Side-chain swaps in a nanobody against acyl-CoA thioesterase

Our target is an acyl-CoA thioesterase: MAQEREVPDPARLRLGSYPFVREVPARFADMDIQRHINNVAIASFYEDGRANLNMRMFGEGLFARVRDFRFVVLETRTRYLREAPFPATYRVGVGITRFGRSSFEYGLGLFHDDDCVGLCESVLVHMTSSGPTAIPPERRALMEKYAFPAAVRLEP

Our starting nanobody is: EVQLVESGGGLVQPGGSLRLSCAASGRTSSILIMAWFRQAPGQEREFVAGIVPLVGLDLYADSVRGRFTNSRDNSKNTLYLQMNSLRAEDTAVYYCAAVVRVDLARDKFEDWFQYWGQGTLVTVSS

Computed backbone of the complex, before any changes:
């Protein structure tokens, strides 16, 4: 019930509030027959934002060659606020909204010019073969650079 | 909304084997993690083994790694735990559990789980 009535933080609706931004040009293949960006393409725009911020923060730790260092996307939630027109170049804002001991949440926004056309939340977990594992302090320090000012920091 | 039913518990001699099953029903497409926990008398419930279905990741507590093996039948929404080389200290009630939503406020992995089975007793005794 509380989640169904959640009102987004006004900062999430402004591109300038995001600590990390990716530009994503829409392609013809992203369009549906209504001349809007289809939902699969919108999901891929959010994935581009997440993947690139993950690369910025964690670099070498993302790839399978670093065997016991993984961030797994467990849950993602998408809201469609406005139709996303084609042709257009979009911007994806990404920032950390919550920190846990082994997990964190990205808050994402999809923008056409200054208009927020959608929002996405993603829960990521630092996962080893033994299960959820505390995020190392040096990684946590990098992540703080990309947190919203109002990000919730859950005490271990 | 998710129901979990364990089976396969029983009495077995040290060094023996047992296979547990957990059948999931209801809104099983919502399951993010399925896992086995166990609780011996007078002890805290502890994680044993689990799977993250979306990425095919198997998880094991160190105490059971190499002896216990997860497997899953997706067509039946059933998680299996093959327990080999059983020891007296493996005696416990084994619970199947599922995560359908992660609450970042919860540090302890056990506290992530919203749905639990009733448990099945495994006794390892001479």
């Amino acid at each position: 019930m509380a989640q169904e009535r959640e009102v987004p933080d006004p900062a999430r609706l402004r591109l300038g509030s995001y600590p990390f931004v990716r530009e994503v040009p829409a392609r013809f293949a992203d369009m549906d027959i209504q001349r809007h960006i289809n939902n699969v393409a919108i999901a891929s725009f959010y994935e581009d934002g997440r993947a690139n911020l993950n690369m910025r923060m964690f670099g070498e730790g993302l790839f399978a060659r670093v065997r016991d260092f993984r961030f797994v996307v467990l849950e993602t939630r998408t809201r469609y606020l406005r139709e996303a027109p084609f042709p257009a170049t979009y911007r994806v804002g990404v920032g950390i909204t919550r920190f846990g001991r082994s997990s964190f949440e990205y808050g994402l926004g999809l923008f056409h010019d200054d208009d927020c056309v959608g929002l996405c939340e993603s829960v990521l977990v630092h996962m080893t073969s033994s299960g959820p594992t505390a995020i190392p302090p040096e990684r946590r320090a990098l992540m703080e650079k990309y947190a919203f000012p109002a990000a919730v920091r859950l005490e271990p | 909304e998710v129901q979990l039913v364990e089976s396969g518990g029983g009495l077995v001699q040290p060094g023996g084997s047992l296979r547990l099953s957990c059948a999931a029903s209801g809104r099983t497409s919502s399951i993010l993690i399925m896992a086995w926990f166990r609780q011996a008398p007078g002890q805290e419930r502890e994680f044993v083994a689990g799977i993250v279905p979306l990425v095919g990741l198997d998880l094991y507590a160190d105490s059971v790694r190499g002896r216990f093996t997860n497997s899953r039948d997706n067509s039946k929404n059933t998680l299996y735990l093959q327990m080999n080389s059983l020891r007296a200290e493996d005696t416990a009630v084994y619970y199947c559990a599922a995560v359908v939503r992660v609450d970042l406020a919860r540090d302890k992995f056990e506290d992530w789980f919203q749905y639990w089975g009733q448990g099945t007793l495994v006794t390892v005794s001479s």

The site spans target strands carrying V72, L74, V123, V125 and M127, plus loops around R101, S129 and L154. Numbering runs sequentially along each chain, without an antibody scheme. Every structure and effect here is computed, and none has been confirmed by experiment.

Round 1. We begin with D58Q/A105T. Binder D58, in CDR2, grazes target S129, while A105, in CDR3, rests on target L154. The pair seems to diminish predicted affinity. Both contacts persist, but binder L104 loses target S103 and F104, so the branched threonine may be nudging its neighbour.

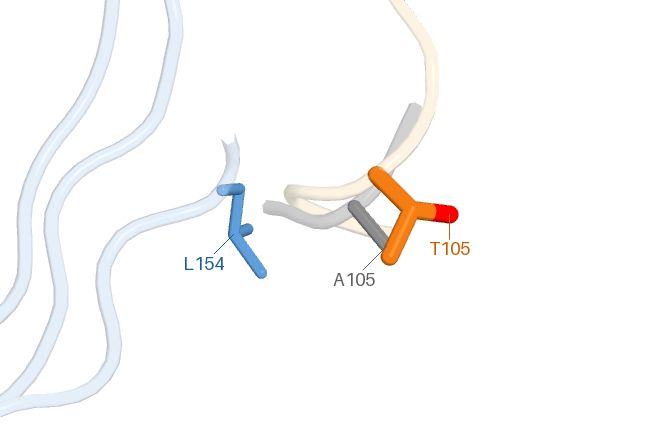
A105T beside target L154, with the old side chain gray, the new one orange and the target blue. Here and below, any dashes link polar atoms that lie close in one sampled model; a bond that most other predictions lack is treated as absent in the text.

Round 2. Next comes L54A/D107N/F109L. Binder L54 brushes target V73, D107 lies against R101, and F109 against P132. Introducing these swaps is expected to lower binding sharply. No reliable bound arrangement emerges, so we cannot separate the effects of losing bulk, a charge and a ring.

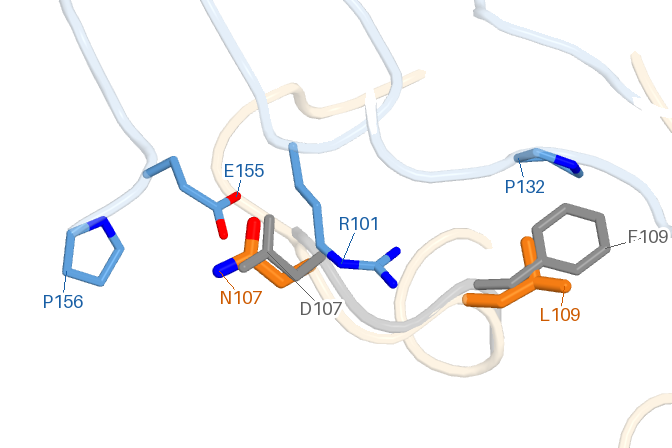
D107N/F109L with target R101, P132, E155 and P156.

Round 3. V102F enlarges a CDR3 residue sitting on target L74 and V123. Predicted affinity after the swap: improved. The ring keeps both partners and reaches target S103, probably filling hydrophobic space that valine left open. Binder Y60 gains a backbone hydrogen bond to target S130, though A105 leaves L154. V102F enters the working design.

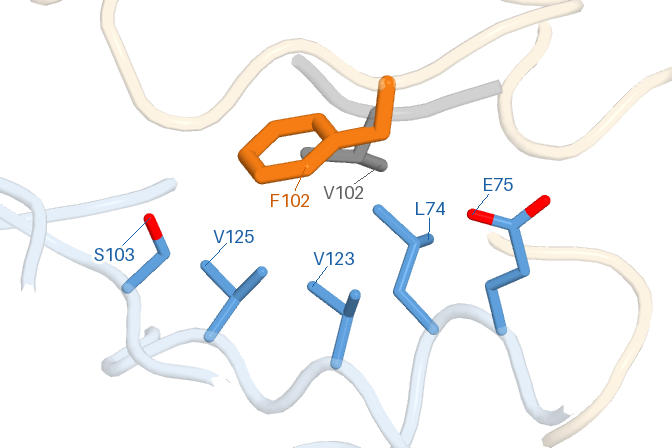
V102F among target L74, E75, S103, V123 and V125.

Round 4. D58E lengthens the binder acid that skims target S129. The modelled effect on affinity is detrimental. Glutamate skims the same serine, and the contacts do not explain the loss.

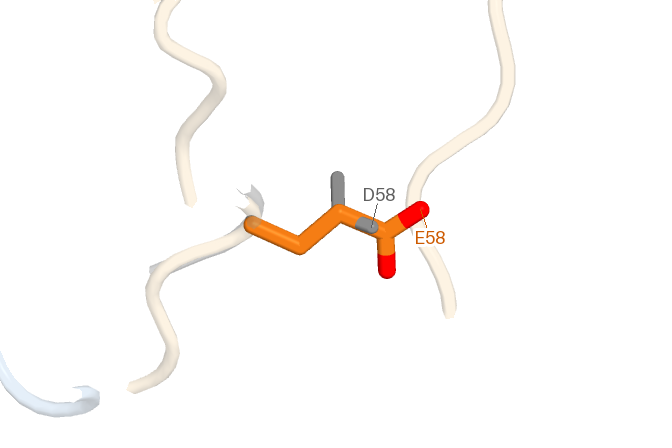
D58E, with no target residue near enough to draw.

Round 5. L32Y changes a CDR1 leucine resting on target L74. In this model, it appears to leave the binder much worse at binding. Tyrosine keeps L74 and hydrogen-bonds to target E75, but binder L59 loses S129 and Y60 loses its bond to S130. Perhaps the larger ring shifts how the nanobody sits.

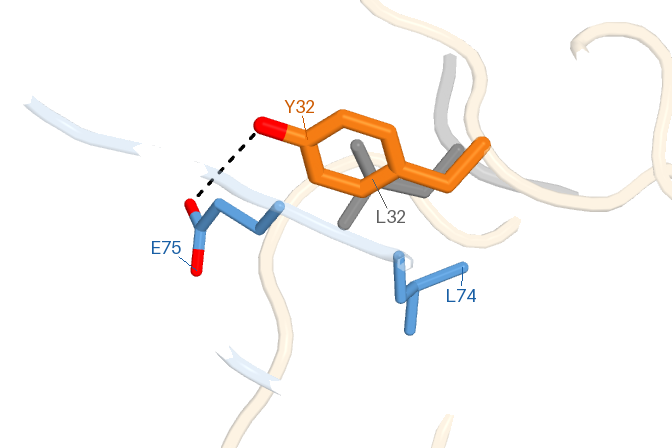
L32Y beside target L74 and E75.

Round 6. Now take V52W/D58Q/L59W, all in CDR2. Binder V52 touches target M127, D58 grazes S129, and L59 covers M127, S129 and G131. When these enter the working design, predicted binding holds about steady. W52 spreads over target V72, V73, L74, V125 and M127, W59 reaches P132, and Q58 has no stable partner. Binder Y60 loses its backbone bonds to target S129 and S130, possibly cancelling the added packing. We keep none of these swaps.

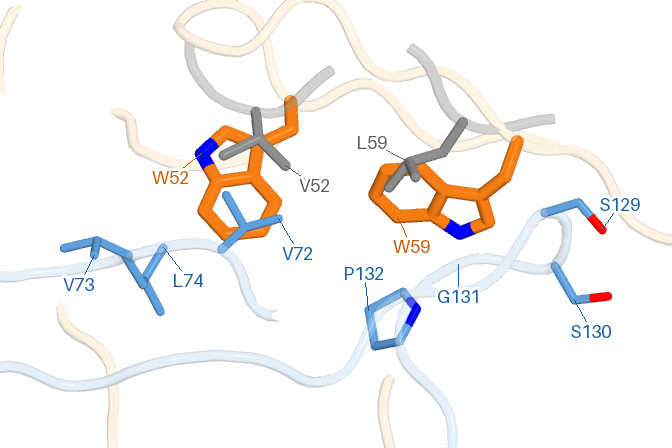
V52W/L59W near target V72–L74 and S129–P132.

Round 7. In L54I/L59Y/F109W, binder L54 starts out brushing target V73 and L74, L59 lies on M127, S129 and G131, and F109 on P132. The combination seems to diminish computed affinity. I54 loses steady contact, W109 stays on P132, and Y59 trades S129 for S130 and P132. Binder V55 leaves target V72 and Y60 loses its S130 bond, which may outweigh a new bond from binder R65 to the S129 backbone.

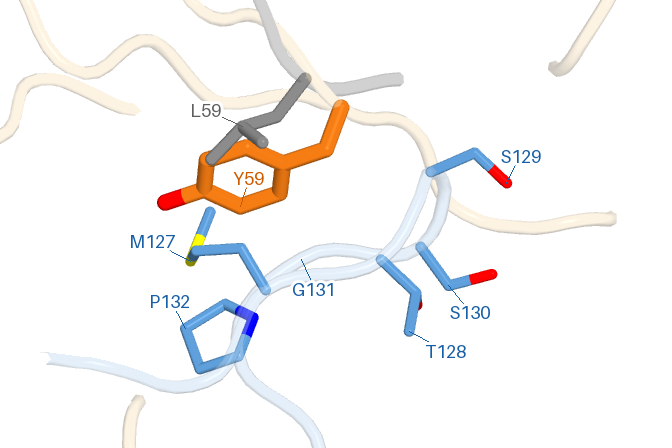
L59Y along target M127–P132.

Round 8. L59K/L104Y alters the binder leucine on target M127, S129 and G131, and the one on R98, S103 and F104. Introducing the pair is predicted to lower binding drastically. The model finds no convincing placement for the nanobody. A charge against M127 could be costly, but tyrosine's share is unknown.

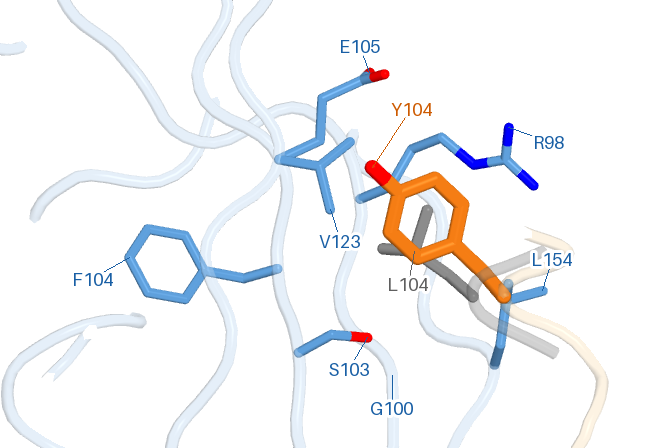
L104Y, overlaid on the earlier design's pose, near target R98, S103, F104 and L154.

Round 9. L104M/K108T changes that same CDR3 leucine on target R98, S103 and F104, plus a lysine with no regular partner. Expected affinity afterwards: improved. M104 keeps those contacts and adds target F99, while T108 stays unengaged. Flexible methionine may fit this recess better, although neither swap is tested alone. Both join the working design.

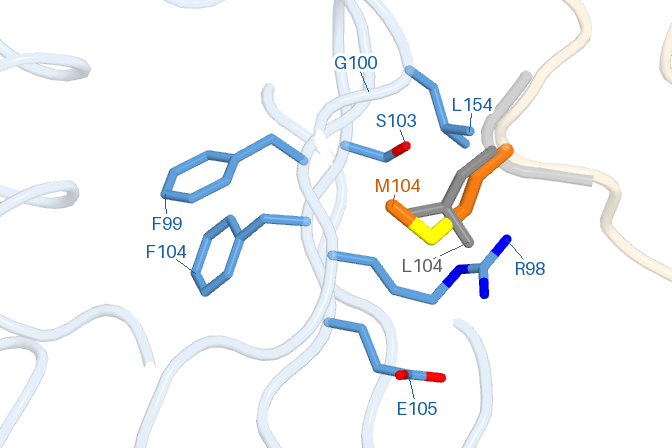
L104M beside target R98, F99, S103 and F104.

Round 10. Consider L57F/V99L. Binder L57 lies on target M127, and V99 has no lasting contact. Effect on affinity: essentially none expected. F57 adds target R70 and V72, and L99 reaches L74, but binder V55 loses V72 and L59 loses G131. Packing seems merely redistributed, and the working design stands.

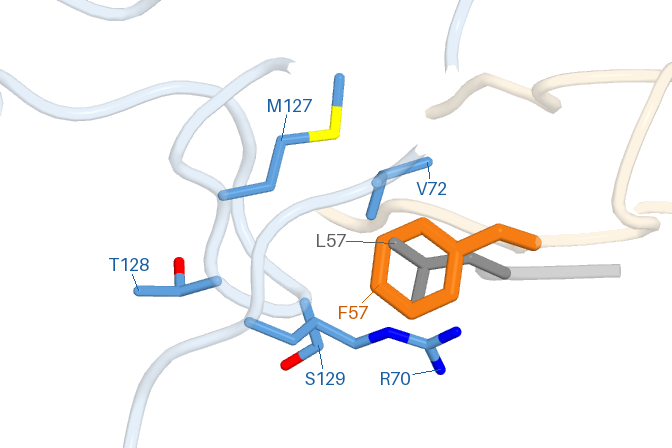
L57F beside target R70, V72 and M127.

Round 11. With L32I/I33V/L57R, we change binder L32 on target L74 and E75, I33 on L74, and L57 on M127. In this model, the binder appears far worse at binding. I32 loses E75, V33 hardly reaches L74, and R57 sits near target R70. Binder Y60 also loses its backbone bond to target S129. Thinner packing and repulsion between the arginines may both contribute.

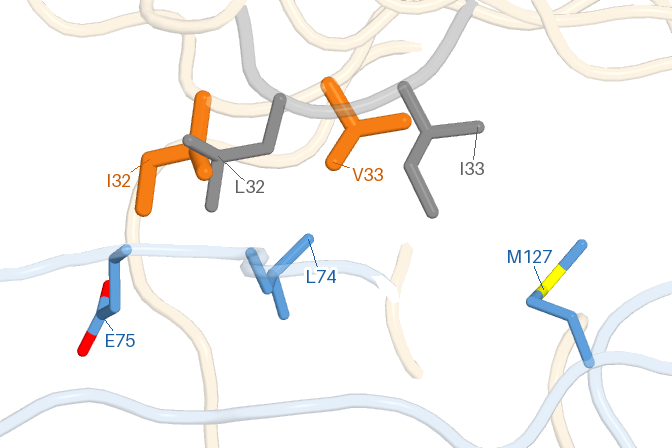
L32I/I33V with target L74, E75 and M127.

Round 12. We turn to L57F/D58E/M104F. Binder L57 contacts target M127, D58 skims S129, and M104 meets R98, F99, S103 and F104. With these in the working design, computed binding holds roughly steady. F57 again adds R70 and V72, and E58 still skims S129. The ring at binder 104 loses target F99 but gains G100, E105, V123 and L154. Broader contact need not mean a better fit, and we leave the set behind.

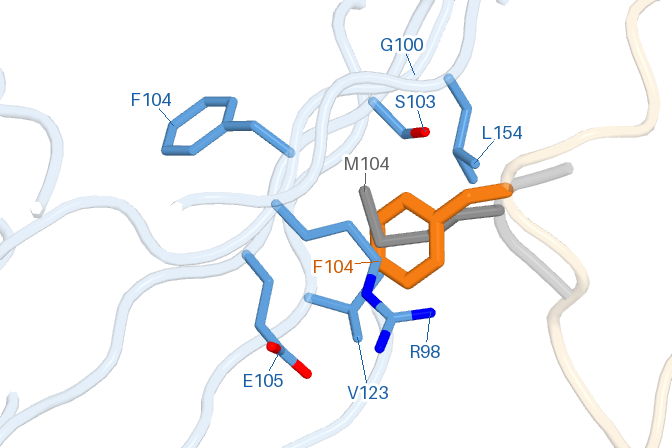
M104F among target R98, S103, F104, V123 and L154.

Round 13. L32R/L59S makes two binder leucines polar, one on target L74 and E75, the other on M127, S129 and G131. The pair seems to diminish predicted affinity greatly. R32 only grazes its partners, despite E75's opposite charge, and S59 scarcely meets the target loop. Binder Y60 loses its bond to target S130. Lost hydrophobic packing is a likely cause.

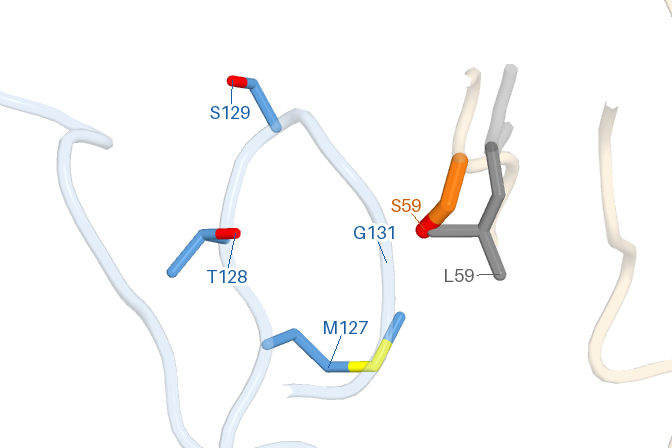
L59S beside target M127, T128, S129 and G131.

Round 14. Here is P53K/L57F/D58E. Binder P53 has no steady partner, L57 sits on target M127, and D58 brushes S129. Introducing the trio is expected to raise binding. K53 stays unengaged and E58 peripheral, while F57 covers target R70, V72, M127 and T128. Binder V52 gains target V72 and L74, and L54 gains E75, though V55 leaves V72. Removing proline may let CDR2 resettle, but no swap can claim the credit alone. All three join the working design.

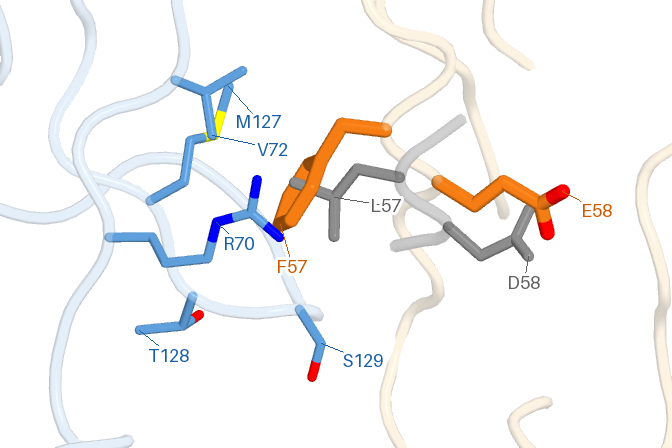
L57F/D58E near target R70, V72 and M127–S129.

Round 15. We revisit L32Y, with the leucine now on target L74 and E75. Predicted affinity: reduced. Tyrosine again hydrogen-bonds to E75, but binder V52 loses target L74, L54 loses E75, and M104 loses G100. Once more, the ring appears to unsettle contacts elsewhere.

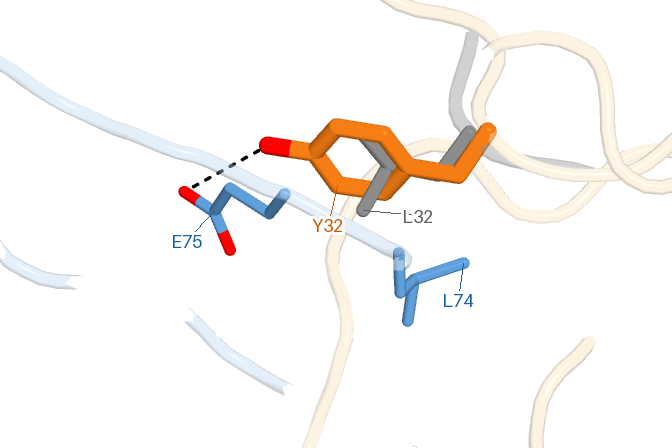
L32Y against target L74 and E75.

The best design overall comes from round 14 and carries P53K/L57F/D58E/V102F/L104M/K108T. Its interface is confidently modelled, and it is predicted to bind far better than the start: EVQLVESGGGLVQPGGSLRLSCAASGRTSSILIMAWFRQAPGQEREFVAGIVKLVGFELYADSVRGRFTNSRDNSKNTLYLQMNSLRAEDTAVYYCAAVVRFDMARDTFEDWFQYWGQGTLVTVSS

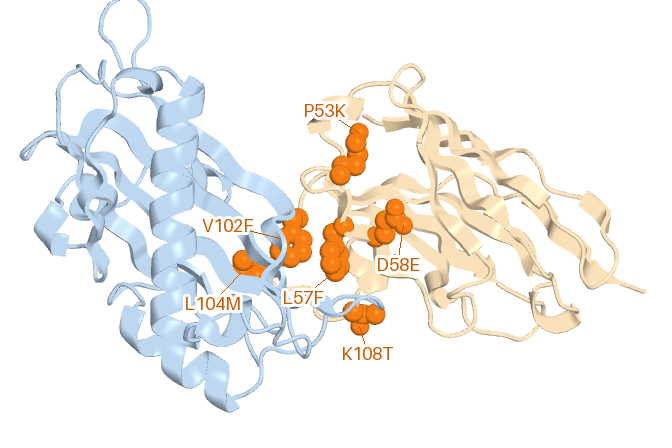
The final complex, with the target pale blue, the binder pale orange and changed side chains as orange spheres.

So what does this target want? The predictions favor hydrophobic cover over its strands: phenylalanine at binder 102 on target L74 and V123, with leucine at 32 and isoleucine at 33 beside L74. They favor leucine at binder 59 on target M127, and methionine at 104, introduced with T108, near target F99 and S103. Phenylalanine at 57 accompanies a gain only alongside K53 and E58.

The favored design also keeps binder F109 and W112 on target P132, and D107 by R101. Binder framework residues Y60, D62 and R65 hydrogen-bond to the target's S129–S130 loop.

The predictions argue against tyrosine at binder 32 and, less directly, against arginine at 32 or 57 and lysine or serine at 59. Above all, they discourage new contacts that come at the expense of existing packing and Y60's backbone bonds.